The target is a DUF7661 domain-containing protein from Gammaproteobacteria: MIRVNVFGRSMSVRRVGEEWQLFNESQTGMRSRVYEVVIPPELAEDQLLSYLDDIYHEQASAQHPEVRLESK

The starting binder is a nanobody, numbered sequentially rather than by an antibody scheme: QLQLVESGGGLVQPGGSLRLSCEASGFTFKKPPVYWYRQAPGKQRELVAFIIKSGKAIYADSVKGRFTISRDNAKNTVYLQMNSLRPEDTAIYYCVTQYEKNGLAHAYWGKGTPVTVSS

Co-folded model of the target and the binder:
């Protein structure tokens, strides 16, 4: 499970078999699966941050200029 | 408003080459990833290649070494150079992009360009 900050939005990604799964993380600890974003199985783990940055780039701001790793 | 138009498909002999083009209007290719998918008759569509903003290209195993995806930002166009074509490459090839807008991430598909590899 890789926790990421997507321009201020808390998300997580996990590898299950040959699938990447993307989740929204809520402040209450509830997790919901994001199905509408396709993450190709051929994408390497070290490319996840840049991939999500590309998908969500319209959310970039001065306060959140890039996608970055989060710790929990 | 967003449109993707593929071109360059056709009939080609085994071992031949084609270059597919995908031209975008209504947005620029600078930011979102761009994908080539294909669908053969009676089969599920499959990813062929994609290119991300950094210029990194990723390929399905079945086409590695034969196909090259590239981007020309000045022309707002993505290319798929297909070499050493085989009959199994016969399919309709689709240009696709995906990005989030107004809280929703959507995939946007072109209409497809048919490729037939046959003697």
């Amino acid at each position: 499970m890789i926790r990421v900050n997507v321009f201020g939005r808390s998300m997580s990604v996990r590898r299950v078999g040959e699938e990447w799964q993307l989740f929204n993380e809520s402040q209450t600890g509830m997790r919901s699966r994001v199905y509408e974003v396709v993450i190709p199985p051929e994408l390497a783990e070290d490319q996840l941050l840049s991939y999500l940055d590309d998908i969500y780039h319209e959310q970039a701001s001065a306060q959140h200029p890039e996608v970055r790793l989060e710790s929990k | 408003q967003l449109q993707l138009v593929e071109s360059g498909g056709g009939l080609v002999q085994p071992g031949g080459s084609l270059r597919l083009s995908c031209e975008a209007s209504g947005f620029t290719f600078k930011k979102p990833p761009v994908y080539w998918y294909r669908q053969a008759p009676g089969k599920q569509r499959e990813l062929v290649a994609f290119i991300i903003k950094s210029g990194k290209a990723i390929y399905a195993d079945s086409v590695k070494g034969r196909f090259t995806i590239s981007r020309d930002n000045a022309k707002n166009t993505v290319y798929l150079q297909m070499n050493s074509l085989r009959p199994e490459d016969t399919a309709i090839y689709y240009c696709v992009t995906q990005y989030e807008k107004n809280g929703l991430a959507h995939a946007y598909w072109g209409k497809g360009t048919p490729v037939t590899v046959s003697s």

The site combines a target loop, Glu36 to Leu43, with an acid-rich helical stretch, Gln47 to Gln59. Binder Pro33, in CDR1, rests against target Tyr51, Asp54 and Ile55. Binder Tyr35 and Gln98 hydrogen-bond to target Tyr51, while binder Leu47 and Phe50 cover target Pro40. All structures and binding changes here are computed predictions, not measurements. Each trial alters the best binder so far, called the reference.

## Trial 1: positions 33 and 99

The binder with Pro33 to Met and Tyr99 to Trp is predicted to underperform the reference, here the starting design. Pro33 sits against the target helix, whereas Tyr99, in CDR3, only grazes target Ile55. The larger side chains may not fit, but the variant cannot be placed reliably, and neither substitution can be blamed alone.

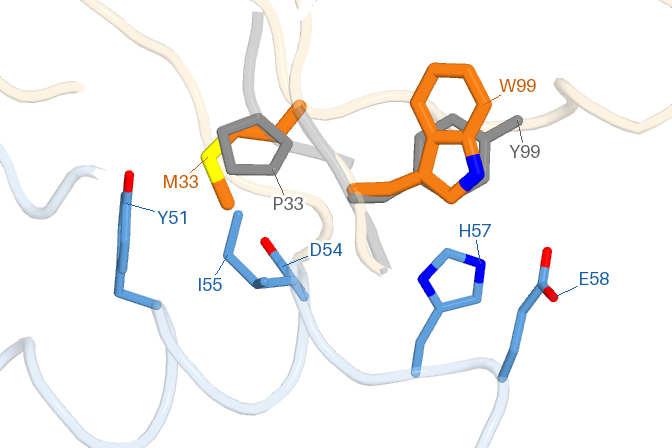
Pro33 to Met and Tyr99 to Trp near target Tyr51, Asp54 and Ile55, with old side chains gray, new ones orange and target residues blue. These views use one predicted model apiece and draw its polar contacts as dashes; the discussion ignores those that don't recur across predictions.

## Trial 2: position 100

For Glu100 to Ala, the prediction is improved binding. This CDR3 residue keeps its backbone hydrogen bond to target Ile55 and its packing against Tyr56, and trades contact with target Gln59 for packing against Ile55. The backbones of binder Asn102 and Gly103 gain hydrogen bonds to target Glu58 and Arg9, respectively. Removing a negative charge near an acidic surface may let the loop settle. Ala100 is carried forward.

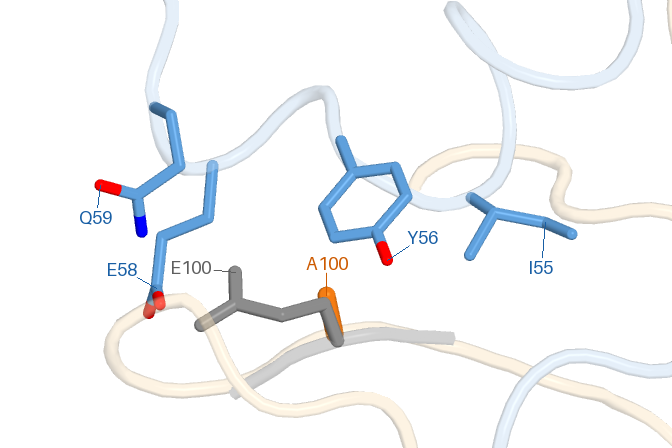
Glu100 to Ala beside target Ile55, Tyr56, Glu58 and Gln59.

## Trial 3: position 105

Ala105 to Val, compared with the reference, is predicted to preserve affinity. Alanine at this CDR3 position brushes target Glu36, Val37 and Ile55, and valine packs against these and Tyr56. However, binder Ala100 loses its packing against target Ile55, and binder Gly103 its bond to target Arg9. The changes may cancel, and Ala105 stays.

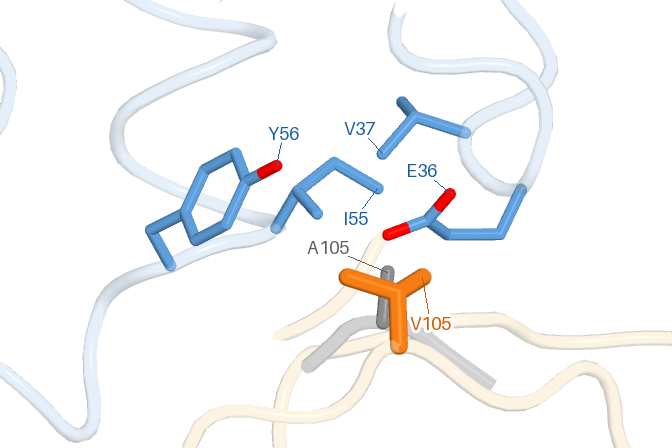
Ala105 to Val with target Glu36, Val37, Ile55 and Tyr56.

## Trial 4: position 99

The binder with Tyr99 to Met is expected to match the reference. Faint contact with target Asp54, Ile55 and Glu58 narrows to Ile55, while binder Ala105 gains packing against target Val37. The aromatic ring appears to contribute little, but without an improvement Tyr99 remains.

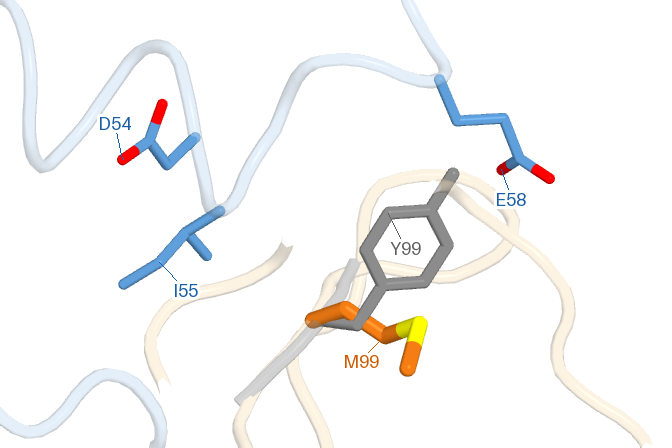
Tyr99 to Met near target Asp54, Ile55 and Glu58.

## Trial 5: position 33

For Pro33 to Ala, the computed result is poorer binding. Alanine makes a backbone hydrogen bond to target Asp54 but gives up proline's packing against target Tyr51, Asp54 and Ile55. The compact ring, which also restrains the backbone, is probably worth more than the new bond. Pro33 is kept.

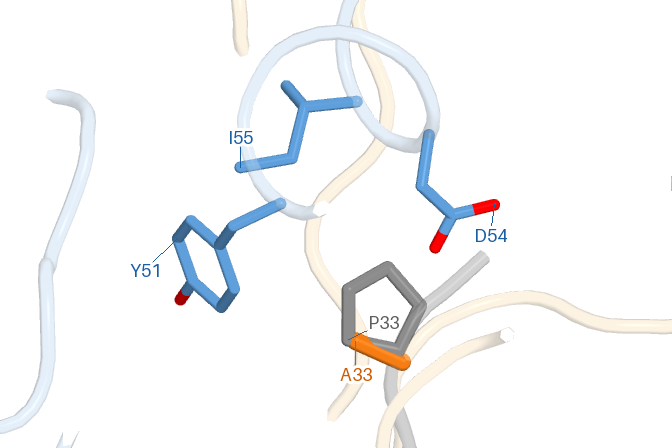
Pro33 to Ala beside target Tyr51, Asp54 and Ile55.

## Trial 6: position 50

Phe50 to Trp is predicted to reduce affinity relative to the reference. Either ring at this CDR2 position lies against target Pro40 and Leu43, so the contacts do not explain the loss. The larger indole may fit this hydrophobic patch less comfortably. Phe50 stays.

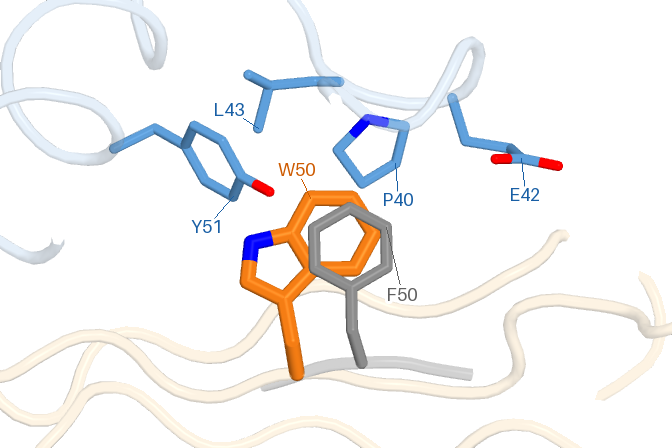
Phe50 to Trp with target Pro40, Glu42, Leu43 and Tyr51.

## Trial 7: positions 99 and 105

The binder with Tyr99 to Asn and Ala105 to Gly is predicted to fall short of the reference. Both positions touch the target only lightly before and after, yet binder Asn102 and Gly103 lose their backbone bonds to target Glu58 and Arg9. Glycine may loosen CDR3, although its effect cannot be separated from the asparagine's. Neither is adopted.

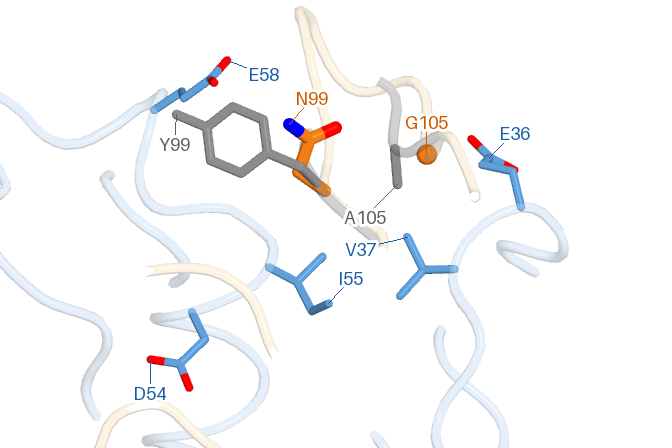
Tyr99 to Asn and Ala105 to Gly near target Glu36, Val37, Ile55 and Glu58.

## Trial 8: position 101

For Lys101 to Arg, modelled binding is unaffected. The CDR3 lysine forms a salt bridge with target Glu58, which arginine scarcely reaches despite having the same charge. Binder Tyr99 gains a hydrogen bond to that glutamate, perhaps compensating. Lys101 is retained.

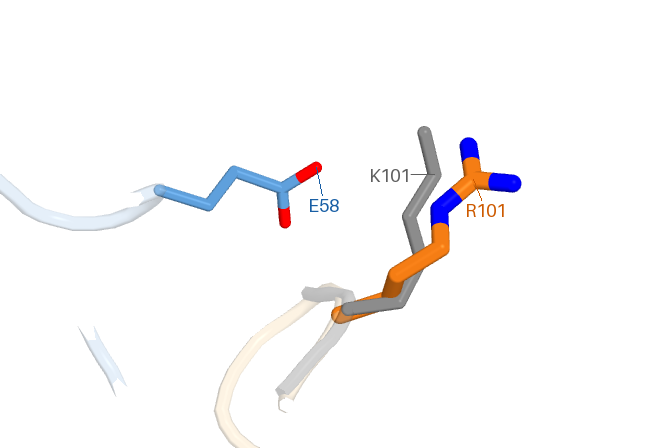
Lys101 to Arg beside target Glu58.

## Trial 9: position 33

Pro33 to Lys, compared with the reference, is predicted to reduce affinity sharply. No dependable bound arrangement emerges, so the new contacts are unknown. Although target Asp54 offers an opposite charge, a long, charged chain probably suits the space by target Tyr51 and Ile55 far less well than proline. Pro33 stays.

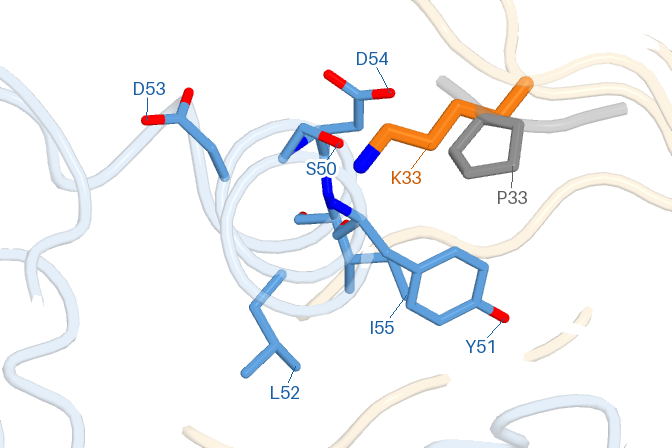
Pro33 to Lys, laid onto the reference pose, with target Tyr51, Asp54 and Ile55.

## Trial 10: position 58

The binder with Ile58 to Gly is predicted to equal the reference. Removing this CDR2 side chain ends its packing against target Glu42. Binder Phe50 takes up that contact, and binder Ile52 settles against target Tyr51, which may offset the loss. The reference keeps Ile58.

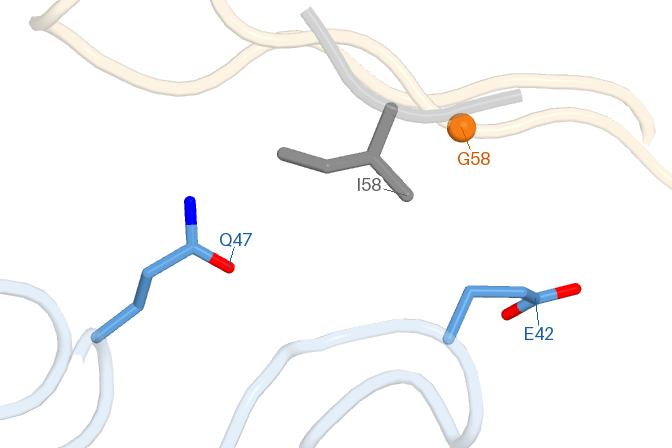
Ile58 to Gly near target Glu42 and Gln47.

## Trial 11: position 102

For Asn102 to Lys, the prediction is unchanged binding. Both residues hydrogen-bond to target Glu58 through the backbone, and the added positive charge yields no salt bridge. Asn102 remains.

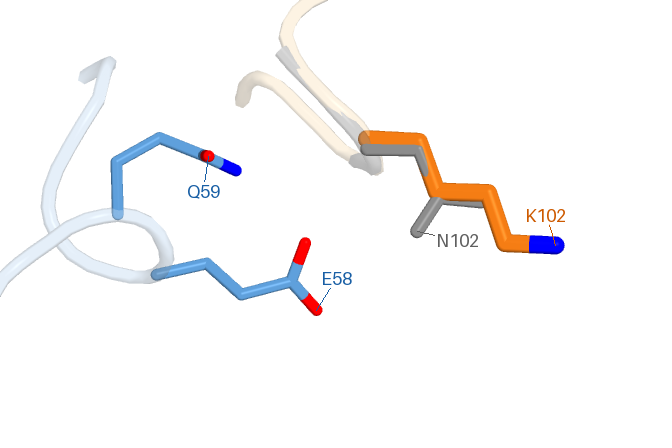
Asn102 to Lys with target Glu58 and Gln59.

## Trial 12: position 102

Asn102 to Arg is expected to preserve the reference's affinity. The backbone bond to target Glu58 again persists, suggesting that main-chain placement matters more here than side-chain charge. The substitution is not adopted.

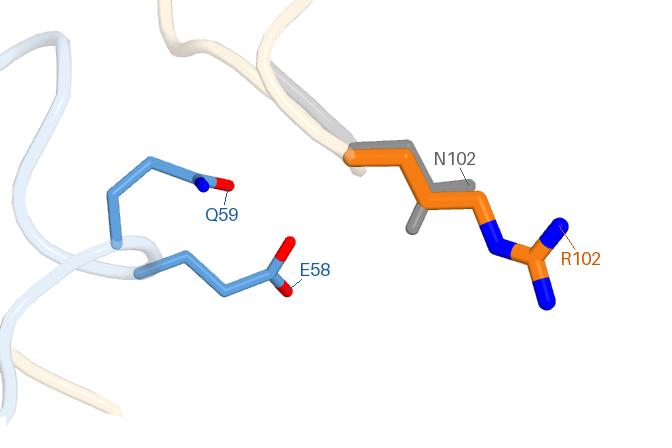
Asn102 to Arg with target Glu58 and Gln59.

## Trial 13: position 104

The binder with Leu104 to Tyr matches the reference in predicted binding. The CDR3 leucine leans on target Glu36, whereas tyrosine finds no lasting contact. This pairing of a hydrophobic residue with a charged one seems to be worth little. Leu104 stays.

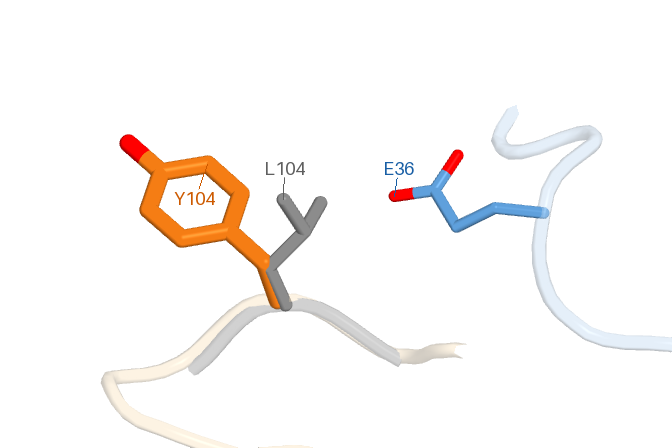
Leu104 to Tyr near target Glu36.

## Trial 14: position 31

For Lys31 to Arg, the computed result is improved binding. The CDR1 lysine only skims target Asp54. Arginine forms salt bridges with target Asp53 and Asp54, packs against Asp54 and His57, and hydrogen-bonds to His57. Its broad guanidinium group can engage neighbouring residues together, which apparently outweighs the costs: binder Pro33 and Phe50 lose packing against target Asp54 and Leu43, respectively, and binder Lys53 loses its backbone bond to target Asp54. Arg31 joins the reference.

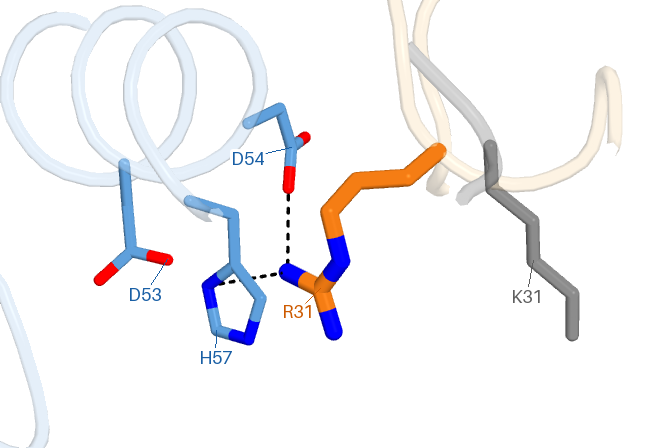
Lys31 to Arg beside target Asp53, Asp54 and His57.

## Trial 15: positions 34 and 53

The binder with Val34 to Met and Lys53 to Tyr is predicted to outbind the reference. Position 34, in CDR1, has no stable target contact in either form. In CDR2, lysine's packing against target Asp54 gives way to a backbone hydrogen bond. Binder Pro33 regains packing against that aspartate, and binder Phe50 now meets target Leu43 and Tyr51. The binder may be better seated, though neither substitution can be credited alone. Both are carried forward.

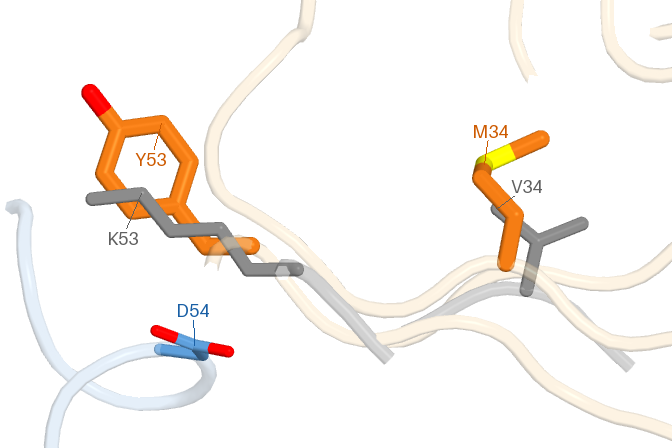
Val34 to Met and Lys53 to Tyr with target Asp54.

## Trial 16: position 99

For Tyr99 to Gly, predicted binding is about the same. Either residue just grazes target Ile55. Binder Phe29 gains contact with target Glu58, and binder Lys30 with target His57 and Glu58. Possibly balancing this, binder Arg31 loses its salt bridge to target Asp54, and binder Pro33 its packing against target Tyr51. Tyr99 remains.

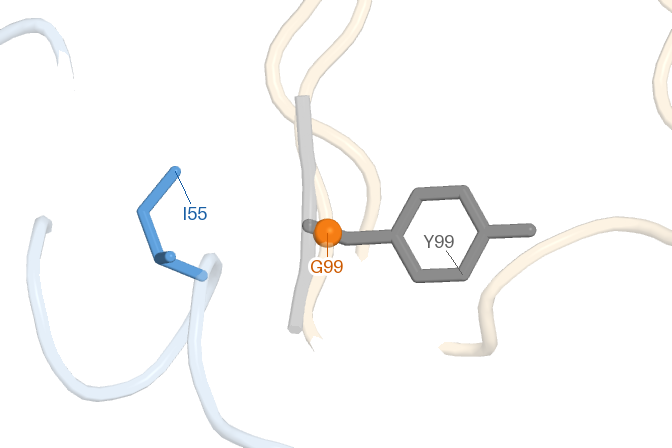
Tyr99 to Gly near target Ile55.

## Trial 17: position 35

Tyr35 to Met, compared with the reference, is predicted to reduce affinity greatly. Methionine lacks tyrosine's hydroxyl and ring, and the hydrogen bond to target Tyr51 disappears with no steady contact in its place. New packing by binder Phe29 and Ala100 does not make up the loss, suggesting that this CDR1 tyrosine is an anchor. Tyr35 is kept.

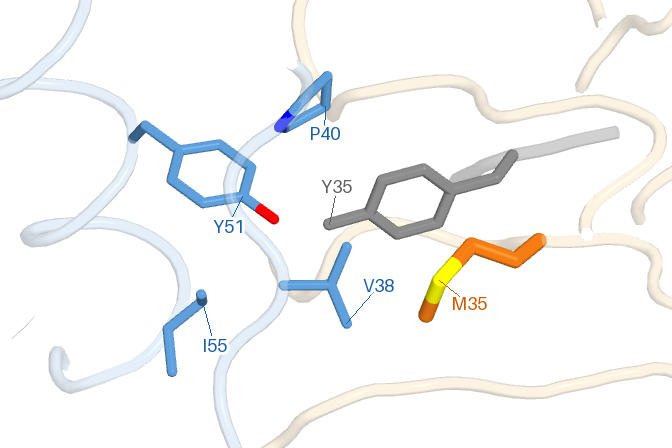
Tyr35 to Met with target Val38, Pro40, Tyr51 and Ile55.

## Trial 18: position 32

The binder with Pro32 to Asn is expected to underperform the reference. Only a marginal contact with target Asp54 is lost, which hardly explains the result. Proline may instead hold CDR1 in shape for its neighbours Arg31 and Pro33. Pro32 stays.

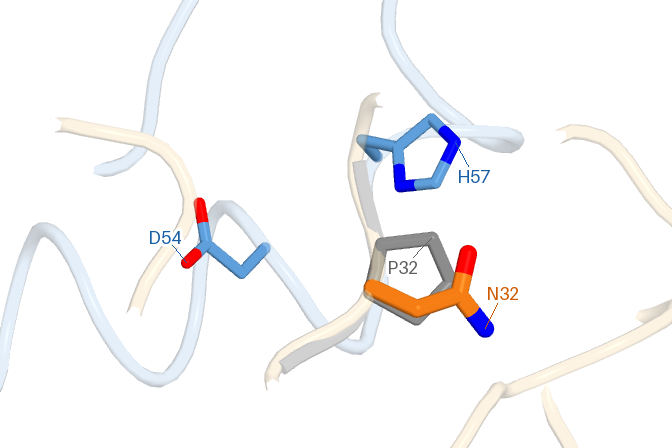
Pro32 to Asn near target Asp54 and His57.

## Trial 19: position 52

For Ile52 to Leu, the prediction is stronger binding. The CDR2 isoleucine lightly touches target Ser50, Tyr51 and Asp54, whereas leucine packs against Tyr51. The side chains are isomers, so moving the branch farther from the backbone probably improves the fit. Leu52 is adopted.

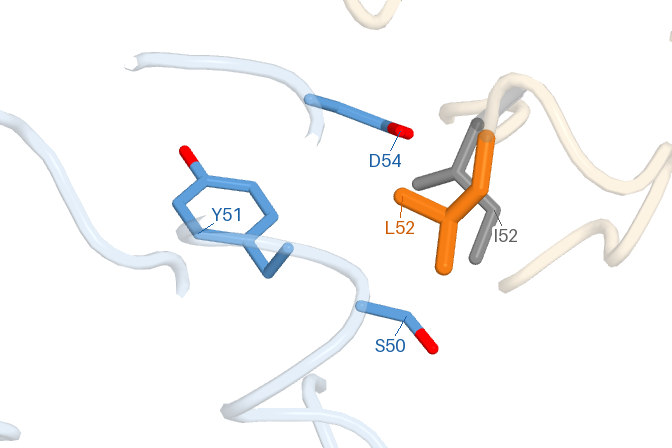
Ile52 to Leu beside target Ser50, Tyr51 and Asp54.

## The resulting design

The best design carries Lys31 to Arg, Val34 to Met, Ile52 to Leu, Lys53 to Tyr and Glu100 to Ala. Its interface is modelled with confidence, and its predicted binding is far better than at the start.

Its sequence is: QLQLVESGGGLVQPGGSLRLSCEASGFTFKRPPMYWYRQAPGKQRELVAFILYSGKAIYADSVKGRFTISRDNAKNTVYLQMNSLRPEDTAIYYCVTQYAKNGLAHAYWGKGTPVTVSS

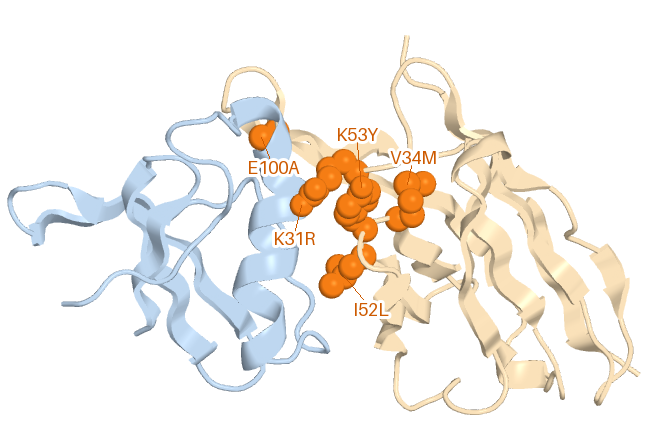
The final complex, with the target pale blue, the binder pale orange and side chains that differ from the start as orange spheres.

The predictions favor a binder that surrounds target Tyr51, with hydrogen bonds from binder Tyr35 and Gln98 and well-fitted hydrophobic packing from Pro33, Phe50 and Leu52. They favor arginine at binder position 31, facing target Asp53 and Asp54, with proline at 32 and the Met34 and Tyr53 pair retained. In CDR3, they prefer a small, neutral residue at 100 and a backbone placed to hydrogen-bond with target Ile55, Glu58 and Arg9.

Binder positions 58, 99, 101, 102, 104 and 105 tolerate the single substitutions tried, without predicted gain. The changes to avoid are replacing Tyr35 or either CDR1 proline, especially with lysine at 33, enlarging Phe50 to tryptophan, and combining Asn99 with Gly105.